Biochemist: The target is an NYN domain-containing protein from Candidatus Saccharibacteria: MNLREAKTYIYIDVSNIRHACLWSCGFVLDFIKLYNYLKEKYPNVQEIRYYEGISSSDSKKMEHFRFLSEKVGYKICSLSRKSYIEPPKYEKYRCANCGSLNNIKVLSKNVKLKSNIDVYLTSDLLECVARSKDPINIIILSCDGDYAEAIKATLRLSPDSCVTVLATPVTEINNCLSVRLKQLSRELDRSNYKLSNINNIRDYVAQSFEGGKNKLKK

The starting minibinder is: MEDSLEKLKEIFSGIVFADLVEALVEEAKKEFKDVDYENIEEIVKEYDDEINERIKEQLGENYGFDDEDIEFFKKVIAKKAFLLYKKMQ

A model of the two together, with the target as the first chain:
Amino acid sequence: MNLREAKTYIYIDVSNIRHACLWSCGFVLDFIKLYNYLKEKYPNVQEIRYYEGISSSDSKKMEHFRFLSEKVGYKICSLSRKSYIEPPKYEKYRCANCGSLNNIKVLSKNVKLKSNIDVYLTSDLLECVARSKDPINIIILSCDGDYAEAIKATLRLSPDSCVTVLATPVTEINNCLSVRLKQLSRELDRSNYKLSNINNIRDYVAQSFEGGKNKLKK
Amino acid sequence: MEDSLEKLKEIFSGIVFADLVEALVEEAKKEFKDVDYENIEEIVKEYDDEINERIKEQLGENYGFDDEDIEFFKKVIAKKAFLLYKKMQ
């Protein structure tokens, strides 16, 4: 099978890759430029899926999703974020009167918002693979190691397909790339699995910035 | 000290929000003799409105940020400021 002629499906774990590009590489990903780059880079792109959680009351983000869908071309795949309460933390202190060590419960009252984007993306990916009669190209933008099992399942279902993970590089400080994704390069054939460095394309996909002032104002 | 800061600026060149990172280090050094990470977080809280404005201005309207994204960027900026300060020591 000639993968140059194969259909390409692109899955973007938006929050993960956005944060990884900033944390590890120091740039902010421009999703308009990214769409154009991906559309030109890969053959026969069928869809570019944009996975990001959203709070149901966030009308500005909903409007931005509509722009990305209607004016740019993304397939928006969103889930409502669910709230949860962080578990309590415990810290030790020494009693001033008796000197004994005690645990004190440090309560977190923060309500965290969470969405299961990786489960949603993985379900769509495996459905796509299961419906495809011919080998396909799959591009995943994420550093998250939880996709390692989904990648292996994909290749068991479609042994002649190719999965490319586009992620940040290993860094000594601020590394985001999961060792599980790097380990797949030793476990899988290079014709079926590629781990690519998104920092290599930063000139095409990074948001431009101008320098600012070095002094803070109140 | 200024020569050392210039060399470290070269190492961190090309990092987005570098101006904010440098500004936090300079402000923390004015207020504290031995800066720790909590001191930098205090500066971020003190200048919260300006930092939020500068982040939003630099990112523009096309990015589609929510408040959670802005808070993450402030954490990145604070941690990078602390790392820059420690390397200067």

All structures and binding effects here come from computation, not measurement.

Up, down or flat: how does the binder's K7E, Y63Q variant affect binding?

Structural biologist: Up, in the prediction, so it becomes the parent. The starting design has no reliable placement to compare with. Now the binder's loop residue Q63 lies against target Q207 and makes a backbone hydrogen bond to target H64. E7 makes no lasting contact, though either swap could be responsible.

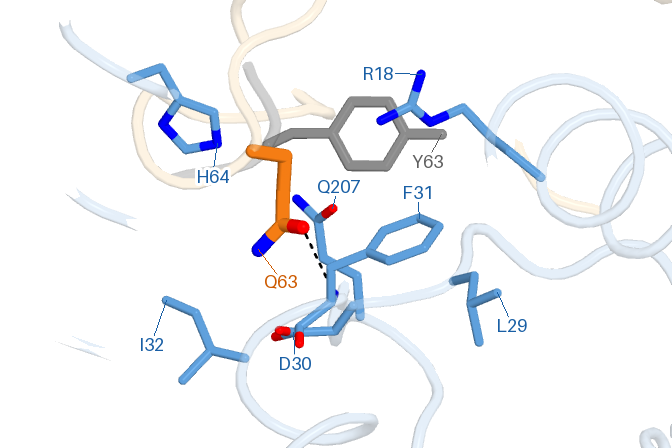
Y63Q near target H64 and Q207, with the old side chain gray, the new one orange and target residues blue. Only one of the repeated predictions is pictured each time, with dashes for its possible hydrogen bonds; the text counts only contacts that most of the models share.

Biochemist: Predict the effect of E6R with L83I on complex formation.

Structural biologist: It is predicted to be about unaffected, so the parent stays. Binder position 6 is off the interface with either charge. In helix 4, L83 grazes target I173 and N174, while I83 grazes W23 and N174, trading one marginal hydrophobic fit for another.

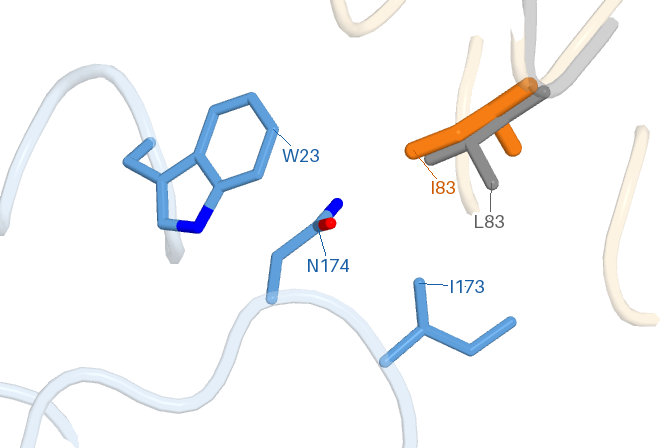
L83I near target W23, I173 and N174.

Biochemist: Does F65W with E68K give better affinity than the parent?

Structural biologist: No, about equal predicted affinity, and the pair is dropped. Either ring at binder position 65 rests on target R18 and V28. E68K replaces a salt bridge to target R81 with neighbouring positive charges, which might offset a gain from the larger ring.

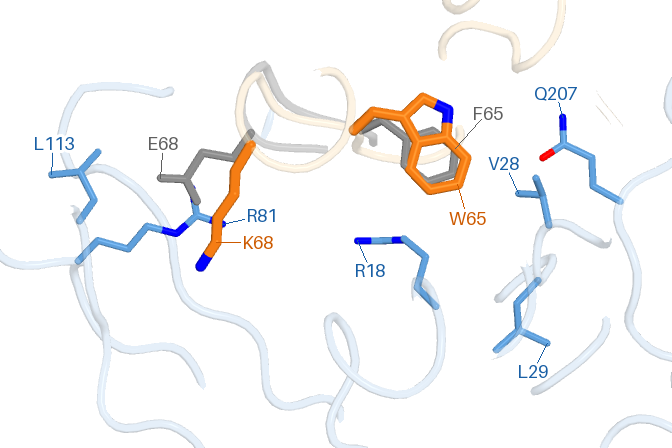
F65W and E68K with target R18, V28 and R81.

Biochemist: Does binding go up, down or stay flat with S13H and F65W?

Structural biologist: Predicted to go up, and both are kept. Binder S13 had no stable contact, whereas the longer H13 reaches target R202 and hydrogen-bonds to it. W65 still covers target R18 and V28, and binder F72 gains target W23, though binder Q63 loses its bond to H64. The histidine plausibly helps, but neither swap is tested alone.

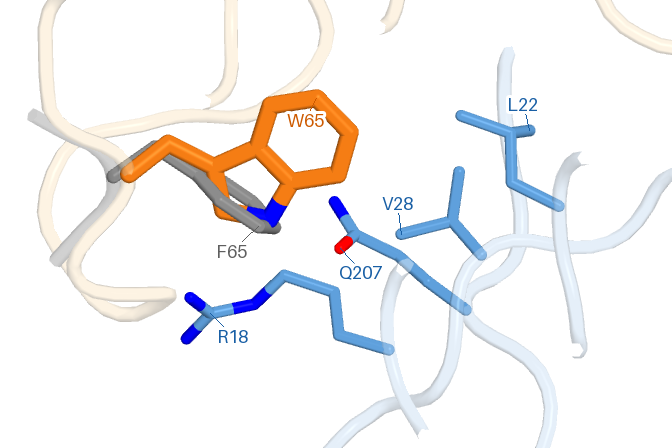
F65W beside target R18, L22 and V28.

Biochemist: What do R54F and D66Y do to complex formation?

Structural biologist: They are predicted to disfavour it, so the parent stands. In the binder's helix 3, R54 hydrogen-bonds to the backbone of target K213 and K215; phenylalanine can only lean on K213 and N214. Y66 gains a bond to target G53's backbone but forfeits aspartate's salt bridges to target K61 and R81. Placing two bulky rings at polar sites may be the cost.

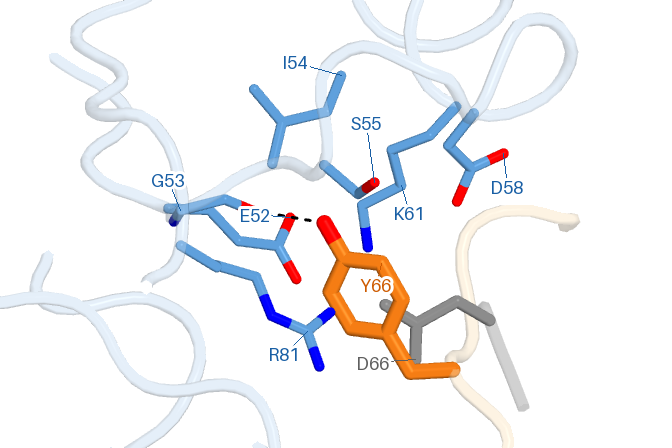
D66Y among target G53, K61 and R81.

Biochemist: Is affinity better with L59I and F72L?

Structural biologist: No, predicted affinity is poorer, and both are discarded. Binder I59 keeps leucine's contacts with target V28, F209 and Q207. Binder F72 lies across target H19, L22 and W23, and L72 holds none of them. That is the visible loss, although branching closer to the backbone at 59 could also matter.

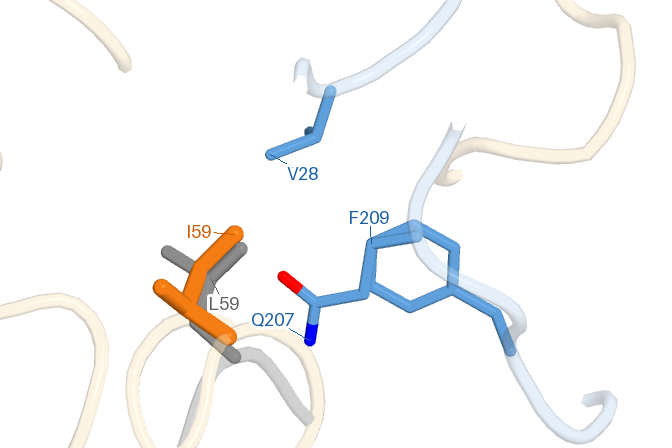
L59I beside target V28, Q207 and F209.

Biochemist: Up, down or flat for N62K with F73A?

Structural biologist: Sharply up in the prediction, making this the parent. The swapped sites explain little: binder residue 62 only skims target H64 either way, and A73 has less contact with target L22 than F73 did. Elsewhere, binder V16 gains a backbone-to-backbone hydrogen bond with target G26 and contact with V28, while binder G14 bonds to target R202. Perhaps removing the ring lets that loop settle.

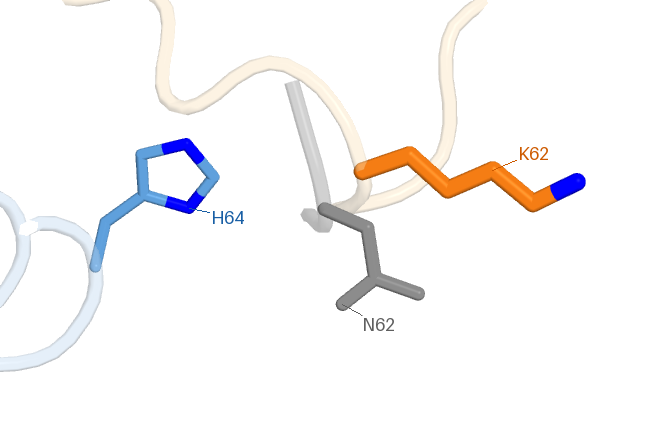
N62K near target H64.

Biochemist: How should complex formation respond to L24K with L59F?

Structural biologist: It is predicted to be strongly disfavoured, so neither stays. Binder K24 loses leucine's faint touch on target L216. F59 still meets target V28 and F209 but loses the backbone bond to Q207. The binder shifts, and its G14 and V16 lose their new hydrogen bonds. The ring may be too bulky, or the lysine disruptive.

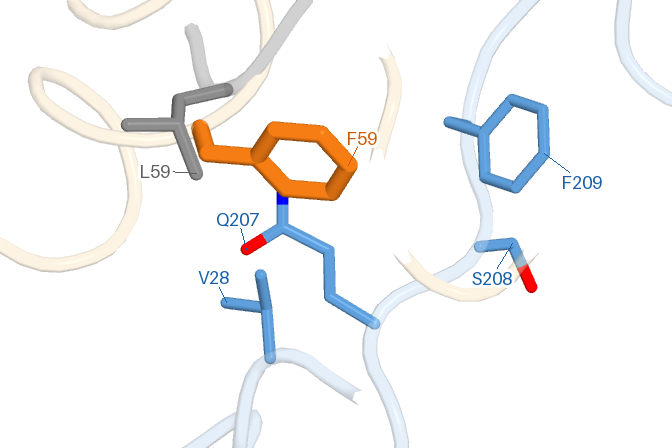
L59F with target V28, Q207 and F209.

Biochemist: Does W65M with K79Y beat the parent's affinity?

Structural biologist: No, predicted affinity is far poorer, and the parent remains. Binder W65 spans target R18, L22 and V28, while methionine retains only R18. Y79 keeps lysine's contact with target W23 and adds a hydrogen bond to N174. Since both phenylalanine and tryptophan at 65 reach V28, I suspect the missing aromatic face.

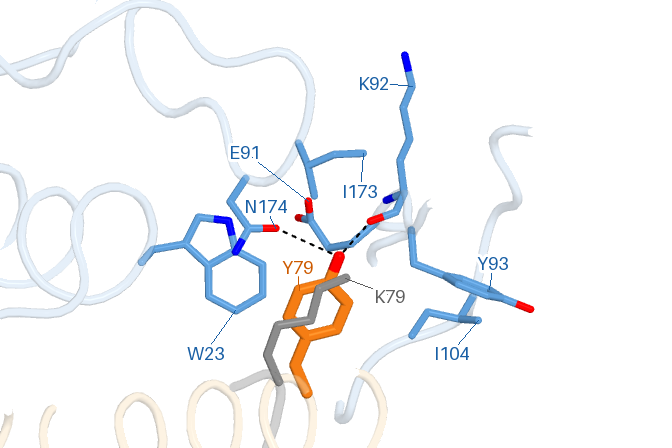
K79Y beside target W23 and N174.

Biochemist: Which way does binding move with E50S and F72V?

Structural biologist: Flat, as modelled, so they aren't adopted. Binder S50 still hydrogen-bonds to target K217's backbone but no longer rests against L216 and K217. V72 retains only target H19, while binder K75 picks up W23, possibly compensating. So losing the ring at 72 is not always costly, which weakens it as the explanation for the L59I, F72L result.

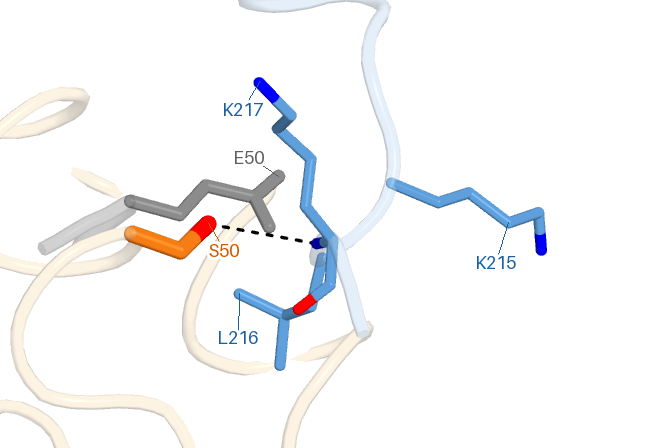
E50S near target L216 and K217.

Biochemist: What is the forecast for complex formation with D66S and V76A?

Structural biologist: Essentially no predicted change, and the parent stays. Binder S66 gives up the salt bridges to target K61 and R81, but also escapes the nearby negative charges of target E52 and D58. Those effects may cancel, suggesting that lost salt bridges alone don't explain the R54F, D66Y result. Binder A76 reaches target L22 and W23 as valine does.

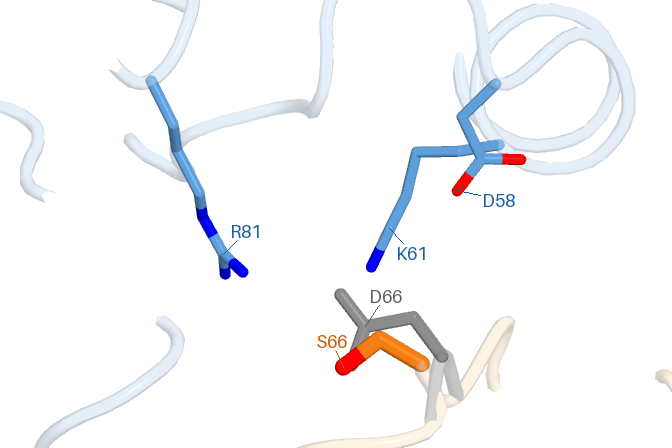
D66S near target D58, K61 and R81.

Biochemist: Do F17Y and E22D improve affinity?

Structural biologist: No, predicted affinity is about equal, so they are left out. The binder's ring at 17 trades target V28 for F209, keeping a hydrophobic partner. The shorter D22 loses glutamate's hydrogen bond to target N214. Other hydrogen bonds come and go around binder Q58, L59 and Q63, apparently balancing out.

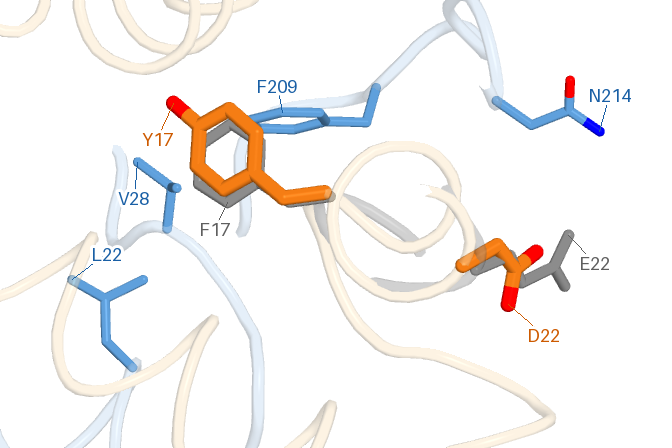
F17Y and E22D with target V28, F209 and N214.

Biochemist: Up, down or flat with Y47N and R54K?

Structural biologist: Predicted flat, leaving the parent unchanged. Binder N47 lets go of target L216, K217 and K218, and K54 loses arginine's bonds to the backbone of target K213 and K215. Binder Q58 and G60 gain bonds to target Q207. The grip on the target's tail seems replaceable, so R54F's lost bonds need not have been decisive.

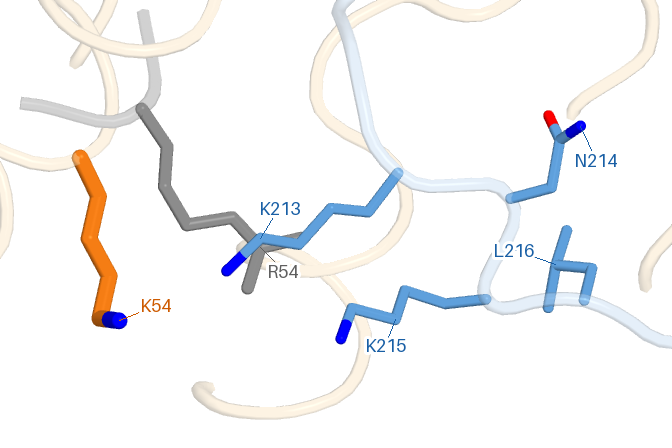
R54K near target K213 and K215.

Biochemist: What happens to complex formation with F17N and L20F?

Structural biologist: It is predicted to be disfavoured, and the pair is rejected. Binder N17 loses the ring's contact with target V28, and F20 loses leucine's light contact with target L216. The binder's G14 and V16 hydrogen bonds also disappear. With tyrosine tolerated at 17, a ring there may steady the loop, though L20F could share the blame.

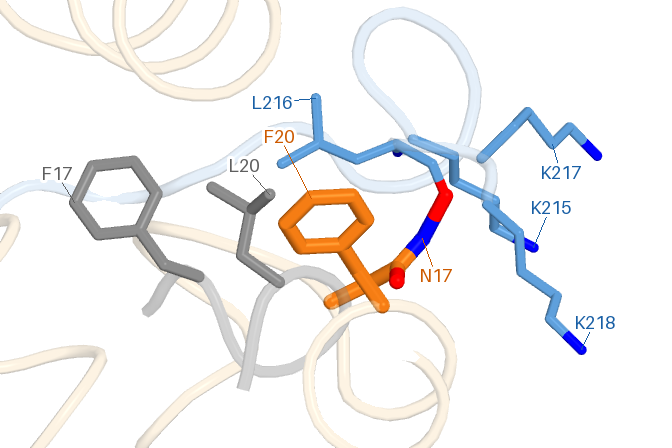
F17N and L20F with target K215 through K218, the old binder overlaid on the new pose.

Biochemist: Does V16A with V76A give better affinity than the parent?

Structural biologist: Yes, better predicted affinity, and both are kept. Binder A16 gives up target V28 but retains F27, F209 and the backbone bond to G26. A76 still meets target L22 and W23. Binder I15 now reaches target G26, F17 reaches L22, and K80 bonds to W23's backbone. Smaller side chains may allow closer seating. V76A brought no gain alongside D66S, which hints at V16A without isolating it.

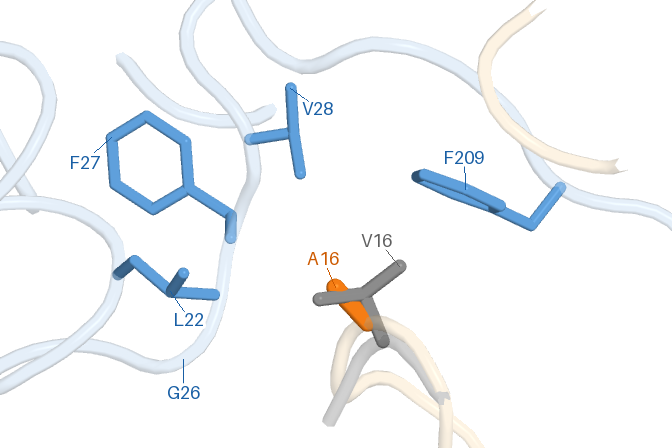
V16A with target G26, F27, V28 and F209.

Biochemist: And is binding up, down or flat with L8M and E50D?

Structural biologist: Flat in the prediction, so the parent stays. Binder position 8 is off the interface either way. The shorter D50 loses target L216 but keeps the bond to K217's backbone, as serine did, so length here seems to matter little.

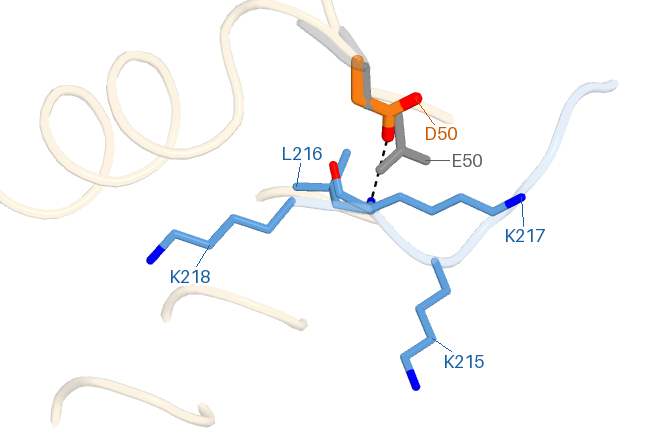
E50D near target L216 and K217.

Biochemist: Which design is best overall?

Structural biologist: The one carrying K7E, S13H, V16A, N62K, Y63Q, F65W, F73A and V76A, with a confidently modelled interface and far better predicted binding than the start: MEDSLEELKEIFHGIAFADLVEALVEEAKKEFKDVDYENIEEIVKEYDDEINERIKEQLGEKQGWDDEDIEFAKKAIAKKAFLLYKKMQ

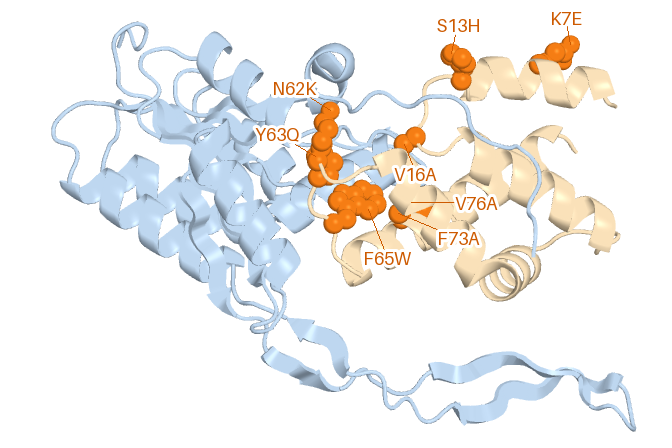
The final complex, with the target pale blue, the binder pale orange and side chains changed from the start as orange spheres.

Biochemist: What does this target want from a binder?

Structural biologist: The predictions favour covering the target's largely hydrophobic patch of L22, W23, F27, V28 and F209. On the binder, that means aromatics at 17 and 65, leucine at 59, and small residues at 16, 73 and 76, with the backbone at 14 and 16 bonding to target R202 and G26.

Polar partners surround that patch: binder K62 pairs with target D30, Q63 with Q207, E68 with R81, and D69 with R18. Binder positions 47, 50 and 54 hold the target's tail but tolerate smaller polar residues.

The predictions discourage losing the ring at binder 17 or 65, reshaping L59, or adding rings at 54 and 66. Every swap comes paired with another, so these preferences remain inferences.